# Mutating a minibinder against an NADPH-dependent oxidoreductase

The target was an NADPH-dependent oxidoreductase from the PVC group.

Target sequence: MKRSLAILGSARSDGNTAGALARLVHDLPCDVVDLAALELAPFSYVRDYRDDDPFLPLVERIVEAPLTILATPVYWYSYSTSMKTFVDRFTDLLFWHKPLGRRLRGCAFALLSTGSGPEPAALLNETFDSFCGYLGIRNLGTIYAAENGPFHPDSPVERIRAYIRQNAGAS

Starting binder sequence: MSLLERFLERYRRENGITDPGSPEYALYKLLEYNAPPTDDPEESLAIFRERLDFFRRKSSAANAGEIADAAEAAFLRYIEEEQ

The predicted pose of the binder on its target:
């Protein structure tokens, strides 16, 4: 059984973003990785990471997952700090870990974002689309939820849920 | 090294593409990252053109189209010379 991944990048593991993610993937074969529980170093040009830095092992899981969901609150039209730290580390895959990075080609990602207003974060969605496009990742769509609110009606919630369900047996 | 990788190394060197902040370098890295592991010119060219289209759409450089066109012309000449 292949399980999808959700990468939670929020300041609070029990906050609005975590709650929206839990609703999105309820009863689905999807594991949640909370970046707050990881000691992920910021990107470094000199690669002075600890030997047990979790980035590369996490990418190994991502390239095997049917879908990876990035889940973040919208802060200043962008990712949270922890999510941005994670996204920045993909730079390592362009320079020092190219074979692993190239395995991202054809992988599927989606974005879940949350914010205080009723409307999606258009700028963040464009940033996410460019990130996926650069790496050859399939962008399956962006999902938005207002604080304590339902998913935005334009969000592809059922399509994403069906994708997770249908690809759980794929190899 | 694959066909596209060999071209890109020569292209970077001959055009002095060394500034990581330049749009020429950004294109070089995009193509190099996405280079297929093949020596087939048709497959390589198809991927090359798709990546150039991505660069034209996403680059903030005013001359992105000129940079992409120059790279395409150079790759076509390289393929011809290698044949």
């Amino acid at each position: 059984m292949k399980r999808s991944l959700a990468i939670l990048g929020s300041a609070r593991s029990d906050g609005n973003t975590a709650g929206a993610l839990a609703r999105l993937v309820h009863d689905l074969p999807c594991d949640v990785v909370d970046l707050a529980a990881l000691e992920l170093a910021p990107f470094s040009y000199v690669r002075d990471y600890r030997d047990d830095d979790p980035f590369l092992p996490l990418v190994e899981r991502i390239v095997e997952a049917p879908l990876t969901i990035l889940a973040t609150p919208v802060y200043w039209y962008s990712y949270s700090t922890s999510m941005k730290t994670f996204v920045d580390r993909f730079t390592d895959l362009l320079f020092w870990h190219k074979p692993l990075g190239r395995r991202l080609r054809g992988c599927a990602f989606a974005l879940l974002s949350t914010g205080s207003g009723p409307e999606p974060a258009a700028l963040l969605n464009e940033t996410f689309d460019s990130f996926c496009g650069y790496l050859g990742i399939r962008n399956l769509g962006t999902i938005y939820a207002a604080e304590n609110g339902p998913f935005h009606p334009d969000s592809p919630v059922e399509r994403i849920r069906a994708y997770i369900r249908q690809n759980a047996g794929a190899s | 090294m694959s066909l596209l990788e060999r071209f890109l190394e020569r292209y970077r060197r001959e055009n002095g593409i060394t500034d990581p902040g330049s749009p020429e370098y950004a294109l070089y890295k995009l193509l190099e990252y996405n280079a297929p592991p093949t020596d087939d010119p048709e497959e390589s060219l198809a991927i090359f053109r798709e990546r150039l289209d991505f660069f034209r759409r996403k680059s903030s450089a005013a001359n992105a189209g000129e940079i992409a066109d120059a790279a395409e012309a150079a790759f076509l000449r390289y393929i011809e010379e290698e044949q």

The structures and outcomes described here were all computed predictions, with no affinity measurements behind them.

## E32D

Binder E32, on helix 2, formed a salt bridge with target K98 and a backbone hydrogen bond to target R102. Shortening it to aspartate gave a variant superior to the starting design by the score. D32 kept both interactions, so they did not explain the gain, although a shorter side chain may have been easier to hold in place. This variant became the parent sequence.

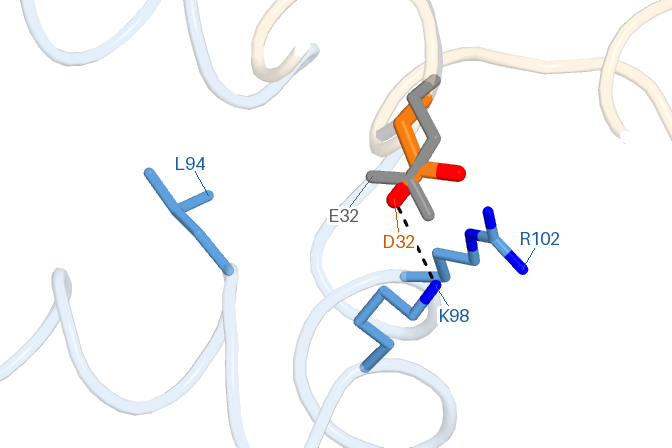
E32D beside target L94, K98 and R102, with the old side chain in gray, the new one in orange and target residues in blue. These views use one predicted model apiece and draw its polar contacts as dashes; only those that persist from model to model count as bonds in the text.

## L30Y+F54L

Binder L30 lay against target Y134 and made a backbone hydrogen bond to it, while F54, on binder helix 3, covered target G133 and Y134. By the score, the double mutation was far inferior to the parent sequence. The binder could not be placed reliably. Reshaping two neighbors of Y134 probably spoiled the fit around that ring, but neither mutation could be blamed alone.

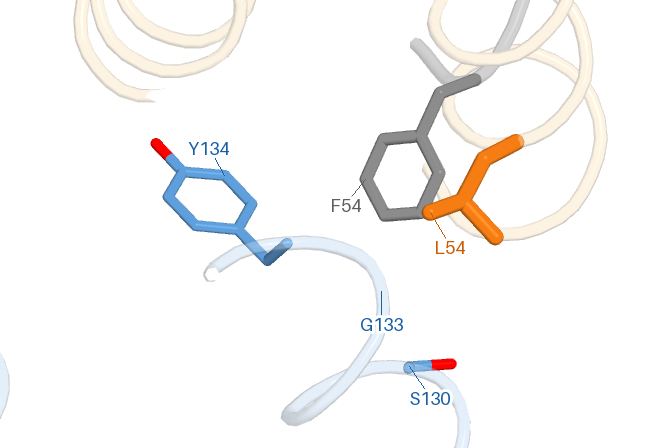
F54L with target S130, G133 and Y134.

## E5Y+K29F+A35E

On binder helix 1, E5 formed a salt bridge with target R102. Binder K29 rested on target L94 and F95 and hydrogen-bonded to the L94 backbone, and the binder's loop residue A35 grazed target R102 and R105. This variant scored as inferior and was dropped. Its binding mode was uncertain, leaving lost polar contacts and added bulk as possible causes.

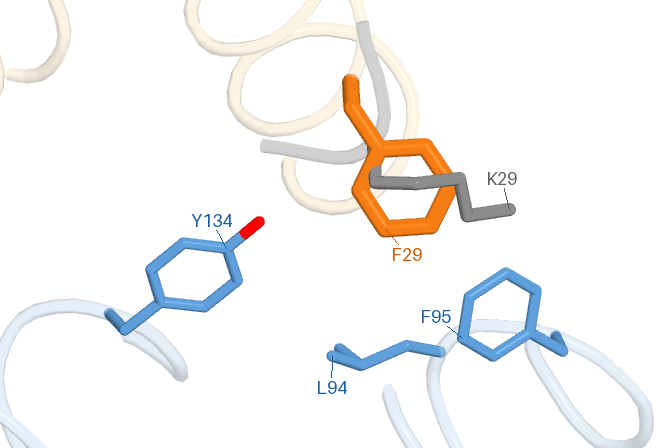
K29F with target L94, F95 and Y134.

## L30F+A35D+K58H

Here the binder changed at L30, against target Y134; at A35, on the edge of the interface; and at K58, which leaned on target S130 and hydrogen-bonded to it. The result was far inferior by the score, with no dependable model of the complex. Phenylalanine may have crowded Y134, or histidine may have fallen short of S130.

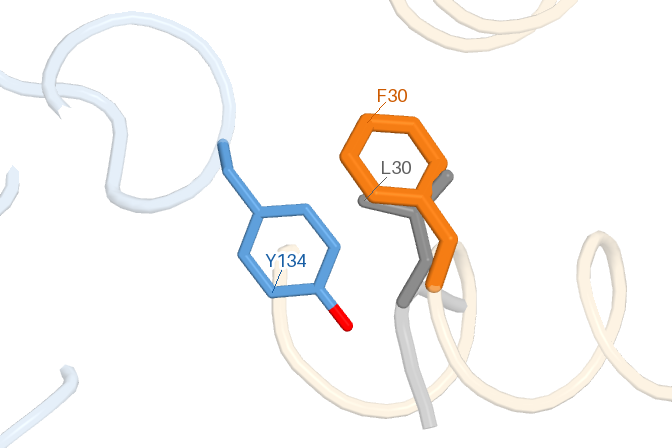
L30F beside target Y134.

## F54M

Methionine replaced the ring of binder F54, which lay over target G133 and Y134. This single mutation left the variant far inferior by the score. No trustworthy pose emerged, but the chemistry suggested a reason. Glycine leaves the target backbone exposed, and a flat, rigid ring can cover such a patch better than a flexible chain.

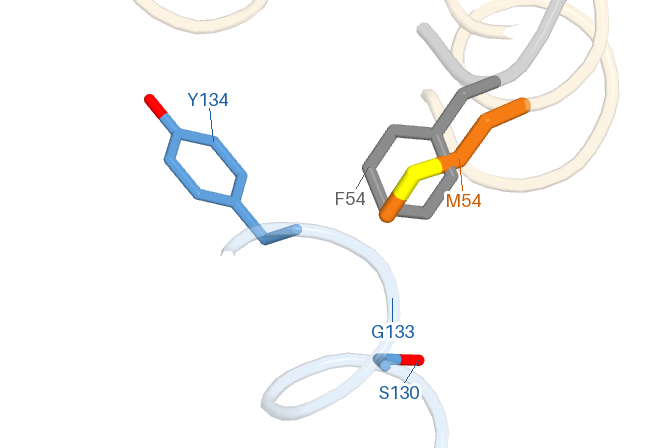
F54M with target S130, G133 and Y134.

## E5L+L30I+Y33P

Binder E5 paired with target R102, and binder L30 touched target Y134. Binder Y33 nestled among target L94, G101, R102, R105 and L135, hydrogen-bonding to the G101 and L135 backbones and, through its own backbone, to both arginines. The score marked the triple mutation as far inferior, and the binder's position was unresolved. Proline lacks an amide hydrogen and could have distorted helix 2, though its effect was not isolated.

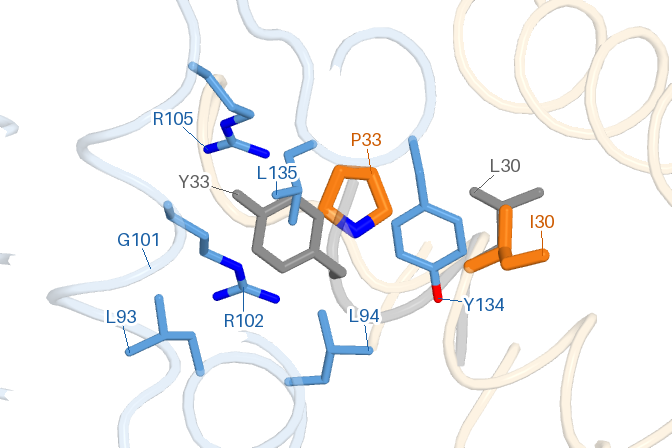
Y33P and L30I laid onto the parent sequence's pose, with target L93, L94, G101, R102, R105, Y134 and L135.

## N34F

The side chain of binder N34, on helix 2, hydrogen-bonded to the backbone of target Y134. Phenylalanine in its place was inferior by the score. Although the new contacts could not be established, a phenyl ring cannot make that bond and may have been too large for this polar spot.

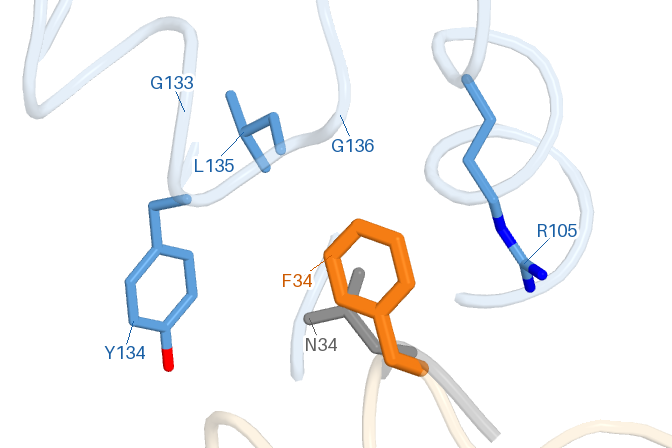
N34F with target R105, G133, Y134, L135 and G136.

## L30V+F54Y+K58L

In the parent sequence, L30 and F54 shared target Y134, F54 also covered target G133, and K58 bonded to target S130. Changing all three gave a variant that scored as far inferior and had no convincing placement. Valine shortened one contact residue, tyrosine added a hydroxyl needing a partner, and leucine removed a hydrogen-bond donor. Any of these could have contributed.

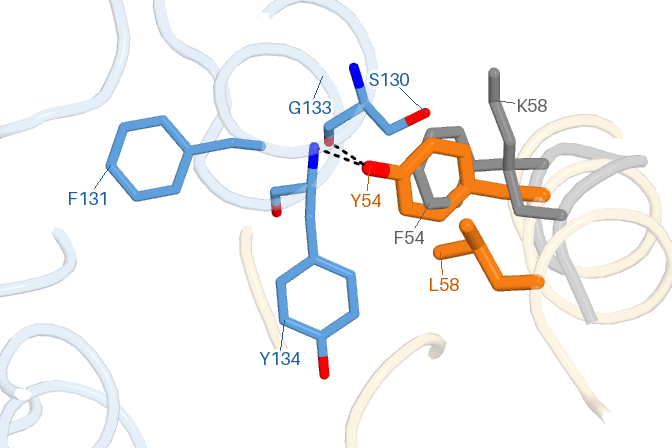
F54Y and K58L with target S130, F131, G133 and Y134.

## E5R+K29A

These mutations reversed the charge of binder E5, the partner of target R102, and trimmed binder K29, which lay across target L94 and F95. The pair proved far inferior by the score, and the model settled on no clear arrangement. Arginine might have been repelled by R102, while alanine was probably too short to cover the hydrophobic patch.

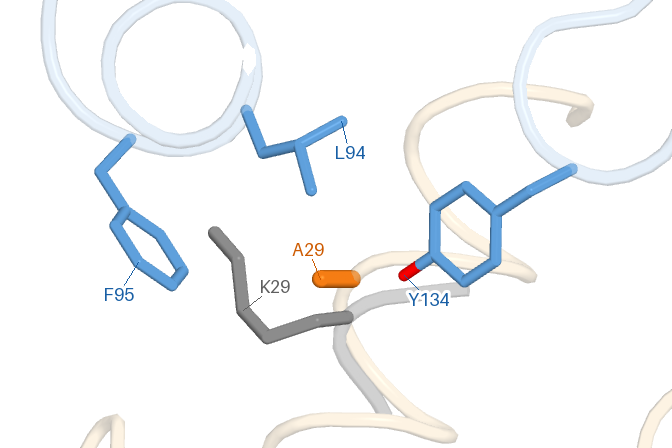
K29A with target L94, F95 and Y134.

## E5R+L30M+A35E

The same charge reversal opposite target R102 was combined with changes at binder L30, next to target Y134, and binder A35, near target R102 and R105. This variant, too, was far inferior to the parent sequence by the score. Without a reliable pose, repulsion between arginines remained only a suspicion, since E5R again came with other mutations.

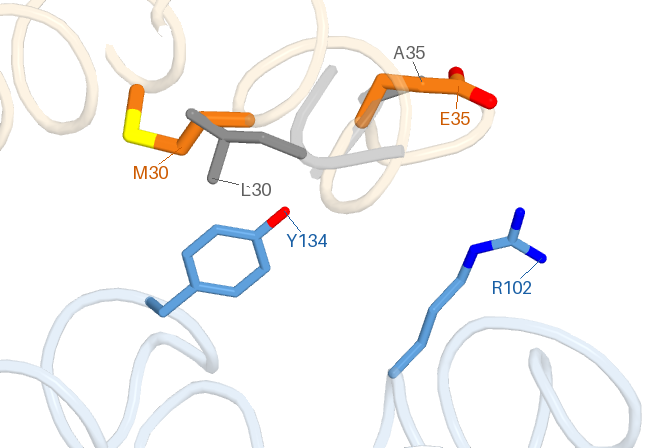
A35E and L30M with target R102 and Y134.

## A26I

Binder A26, on helix 2, only brushed target Y134. Enlarging it to isoleucine was inferior by the score and left the docking uncertain. A light contact need not mean an empty pocket, and there may have been no room for a branched side chain.

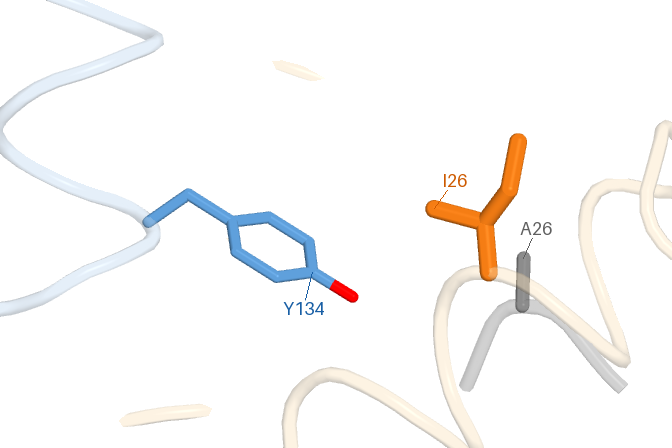
A26I beside target Y134.

## K29M+Y33I

Binder K29 contacted target L94 and F95, while binder Y33 spanned target L94, G101, R102, R105 and L135. Both also made hydrogen bonds. With methionine and isoleucine in their places, the variant was superior by the score and became the parent sequence, retaining E32D.

M29 still lay on target L94 and F95, and I33 fitted against target L94, G101 and Y134. The hydrogen bonds from both positions disappeared, as did the backbone bond from binder L30 to Y134. Meanwhile, binder D32 gained a salt bridge to target R102 and closer contact with K98, and binder E5 settled against R102. Methionine plausibly kept lysine's reach without its positive charge, which had sat near target K98 in the starting model. Isoleucine may have let neighboring groups draw closer, but the two effects could not be separated.

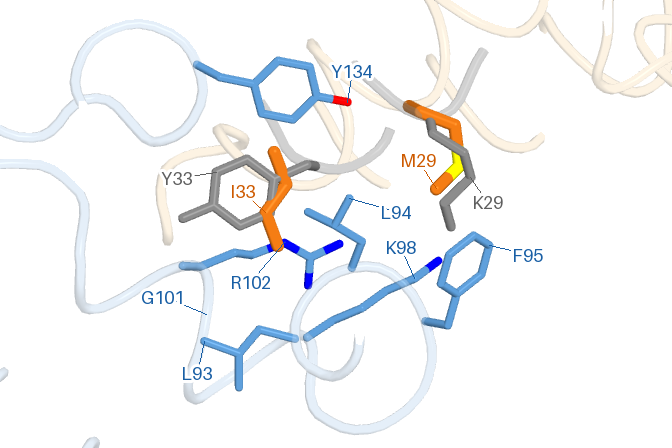
Y33I and K29M with target L93, L94, F95, K98, G101, R102 and Y134.

## E5Q+D32E+K58Y

Binder E5 was salt-bridged to target R102, binder D32 now bridged target K98 and R102, and binder K58 hydrogen-bonded to target S130. Against the new parent sequence, this combination was far inferior by the score. Its interface could not be modelled with confidence. Restoring glutamate at 32 undid an earlier gain and may have disturbed the bridging geometry, though the other mutations could also have mattered.

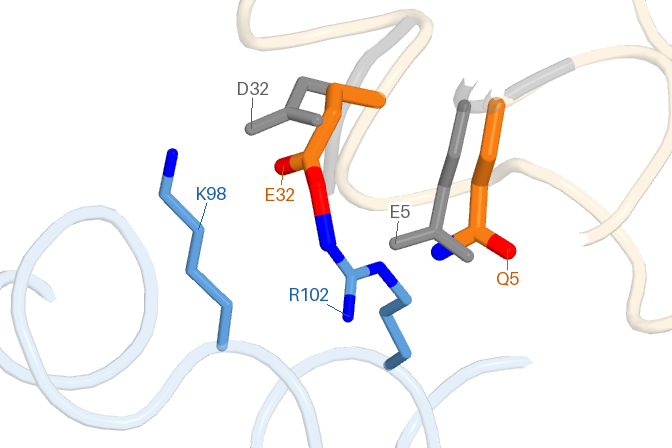
D32E and E5Q with target K98 and R102.

## I33L+A35L

Binder I33 sat against target L94, G101 and Y134, whereas binder A35 scarcely reached target R102. Leucine at both positions scored as far inferior, with no well-defined pose. Moving the branch point at 33 may have spoiled a close fit, or the loop may not have tolerated extra bulk at 35.

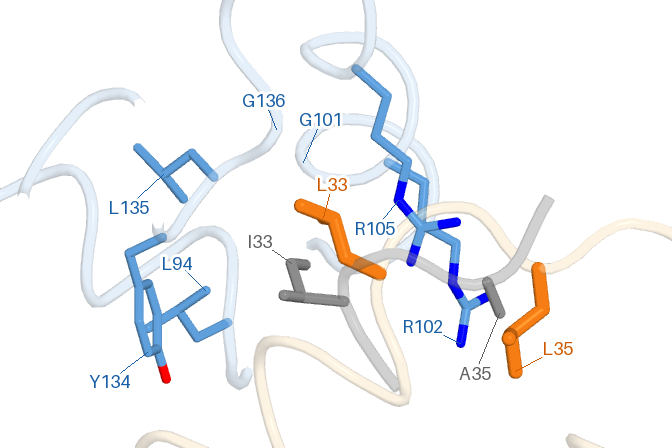
I33L and A35L with target L94, G101, R102, R105, Y134, L135 and G136.

## E5L+A35G+R51Q

Target R102 had a salt bridge and close contact with binder E5, and a glancing contact with binder A35. On helix 3, binder R51 hydrogen-bonded to the backbones of target G133 and Y134 but sat near the like charge of target R105. By the score this variant was far superior, and all three mutations entered the parent sequence.

L5 stayed against R102 without the salt bridge, and G35 remained marginal. Q51 kept the bond to G133, while binder F54 gained contact with target S130. Glutamine probably relieved repulsion from R105 while preserving a donor, and glycine may have eased the loop, but no mutation could be credited individually. The salt bridge at 5 was evidently dispensable here, which suggested that E5L had not been the main problem in E5L+L30I+Y33P.

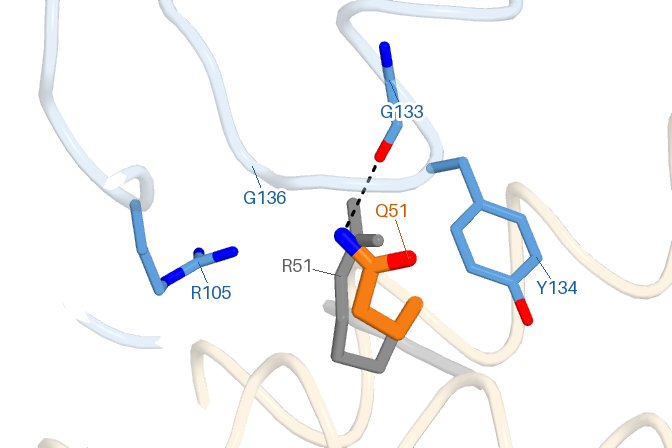
R51Q with target R105, G133, Y134 and G136.

## E50R

Binder E50, on helix 3, formed a salt bridge with target R105. Reversing its charge was far inferior by the score. R50 found no consistent partner on the target, and binder N34 lost its hydrogen bond to R105. The glutamate had probably both balanced that arginine's charge and positioned it for N34.

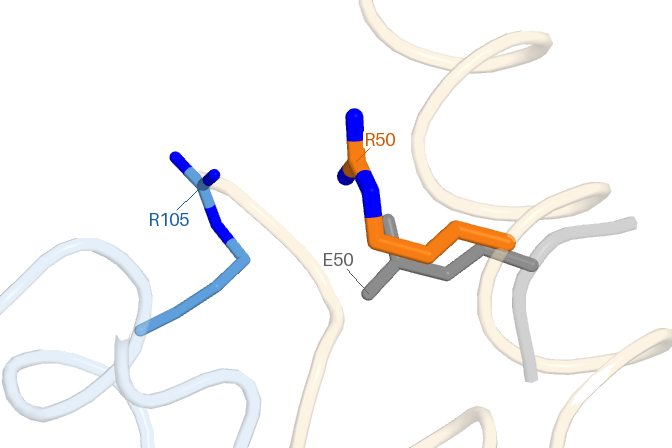
E50R beside target R105.

## M29I

Isoleucine replaced binder M29, which stretched over target L94 and F95. The variant came out inferior by the score and was not kept. I29 touched the same residues, so the contacts offered no explanation. Perhaps the longer, unbranched methionine followed the surface better or suited the helix more.

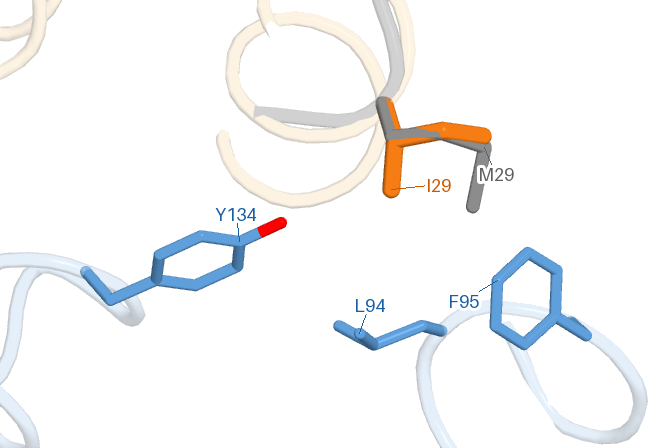
M29I with target L94, F95 and Y134.

## What the predictions favored

The best design carried E5L+K29M+E32D+Y33I+A35G+R51Q. It was far superior to the start by the score and had a confidently predicted interface.

Final binder sequence: MSLLLRFLERYRRENGITDPGSPEYALYMLLDINGPPTDDPEESLAIFREQLDFFRRKSSAANAGEIADAAEAAFLRYIEEEQ

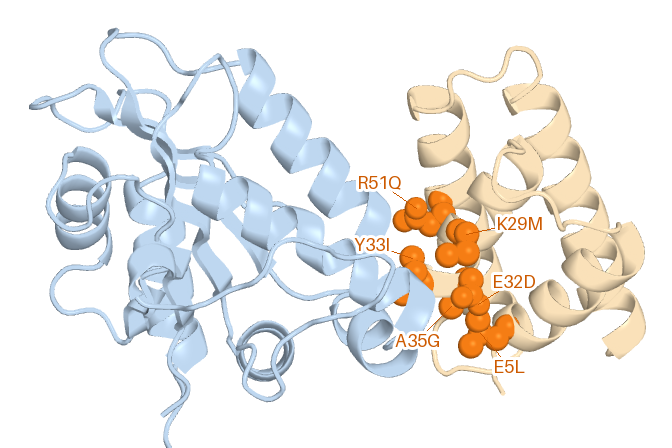
The final complex, with the target in pale blue, the binder in pale orange and side chains that differ from the start as orange spheres.

The predictions favored a closely fitted hydrophobic center on binder helices 2 and 3. It comprised unbranched M29 on target L94 and F95, L30 on target Y134, compact I33 against target L94, G101 and Y134, and the F54 ring over target S130, G133 and Y134.

Around it, they favored acids facing the target's basic residues, with binder D32 at K98 and R102 and binder E50 at R105. The binder's neutral amides N34 and Q51 bonded to exposed target backbone, and its K58 to target S130. Binder L5 and I47 rested on target R102 and R105, respectively.

Single mutations argued against a positive charge at binder position 50, methionine for the ring at 54, isoleucine at 29, and added bulk at 26 or 34. Replacing L30 or K58, enlarging residue 35, or putting arginine at 5 also accompanied poorer predictions, but only in combinations, so those cautions were less certain.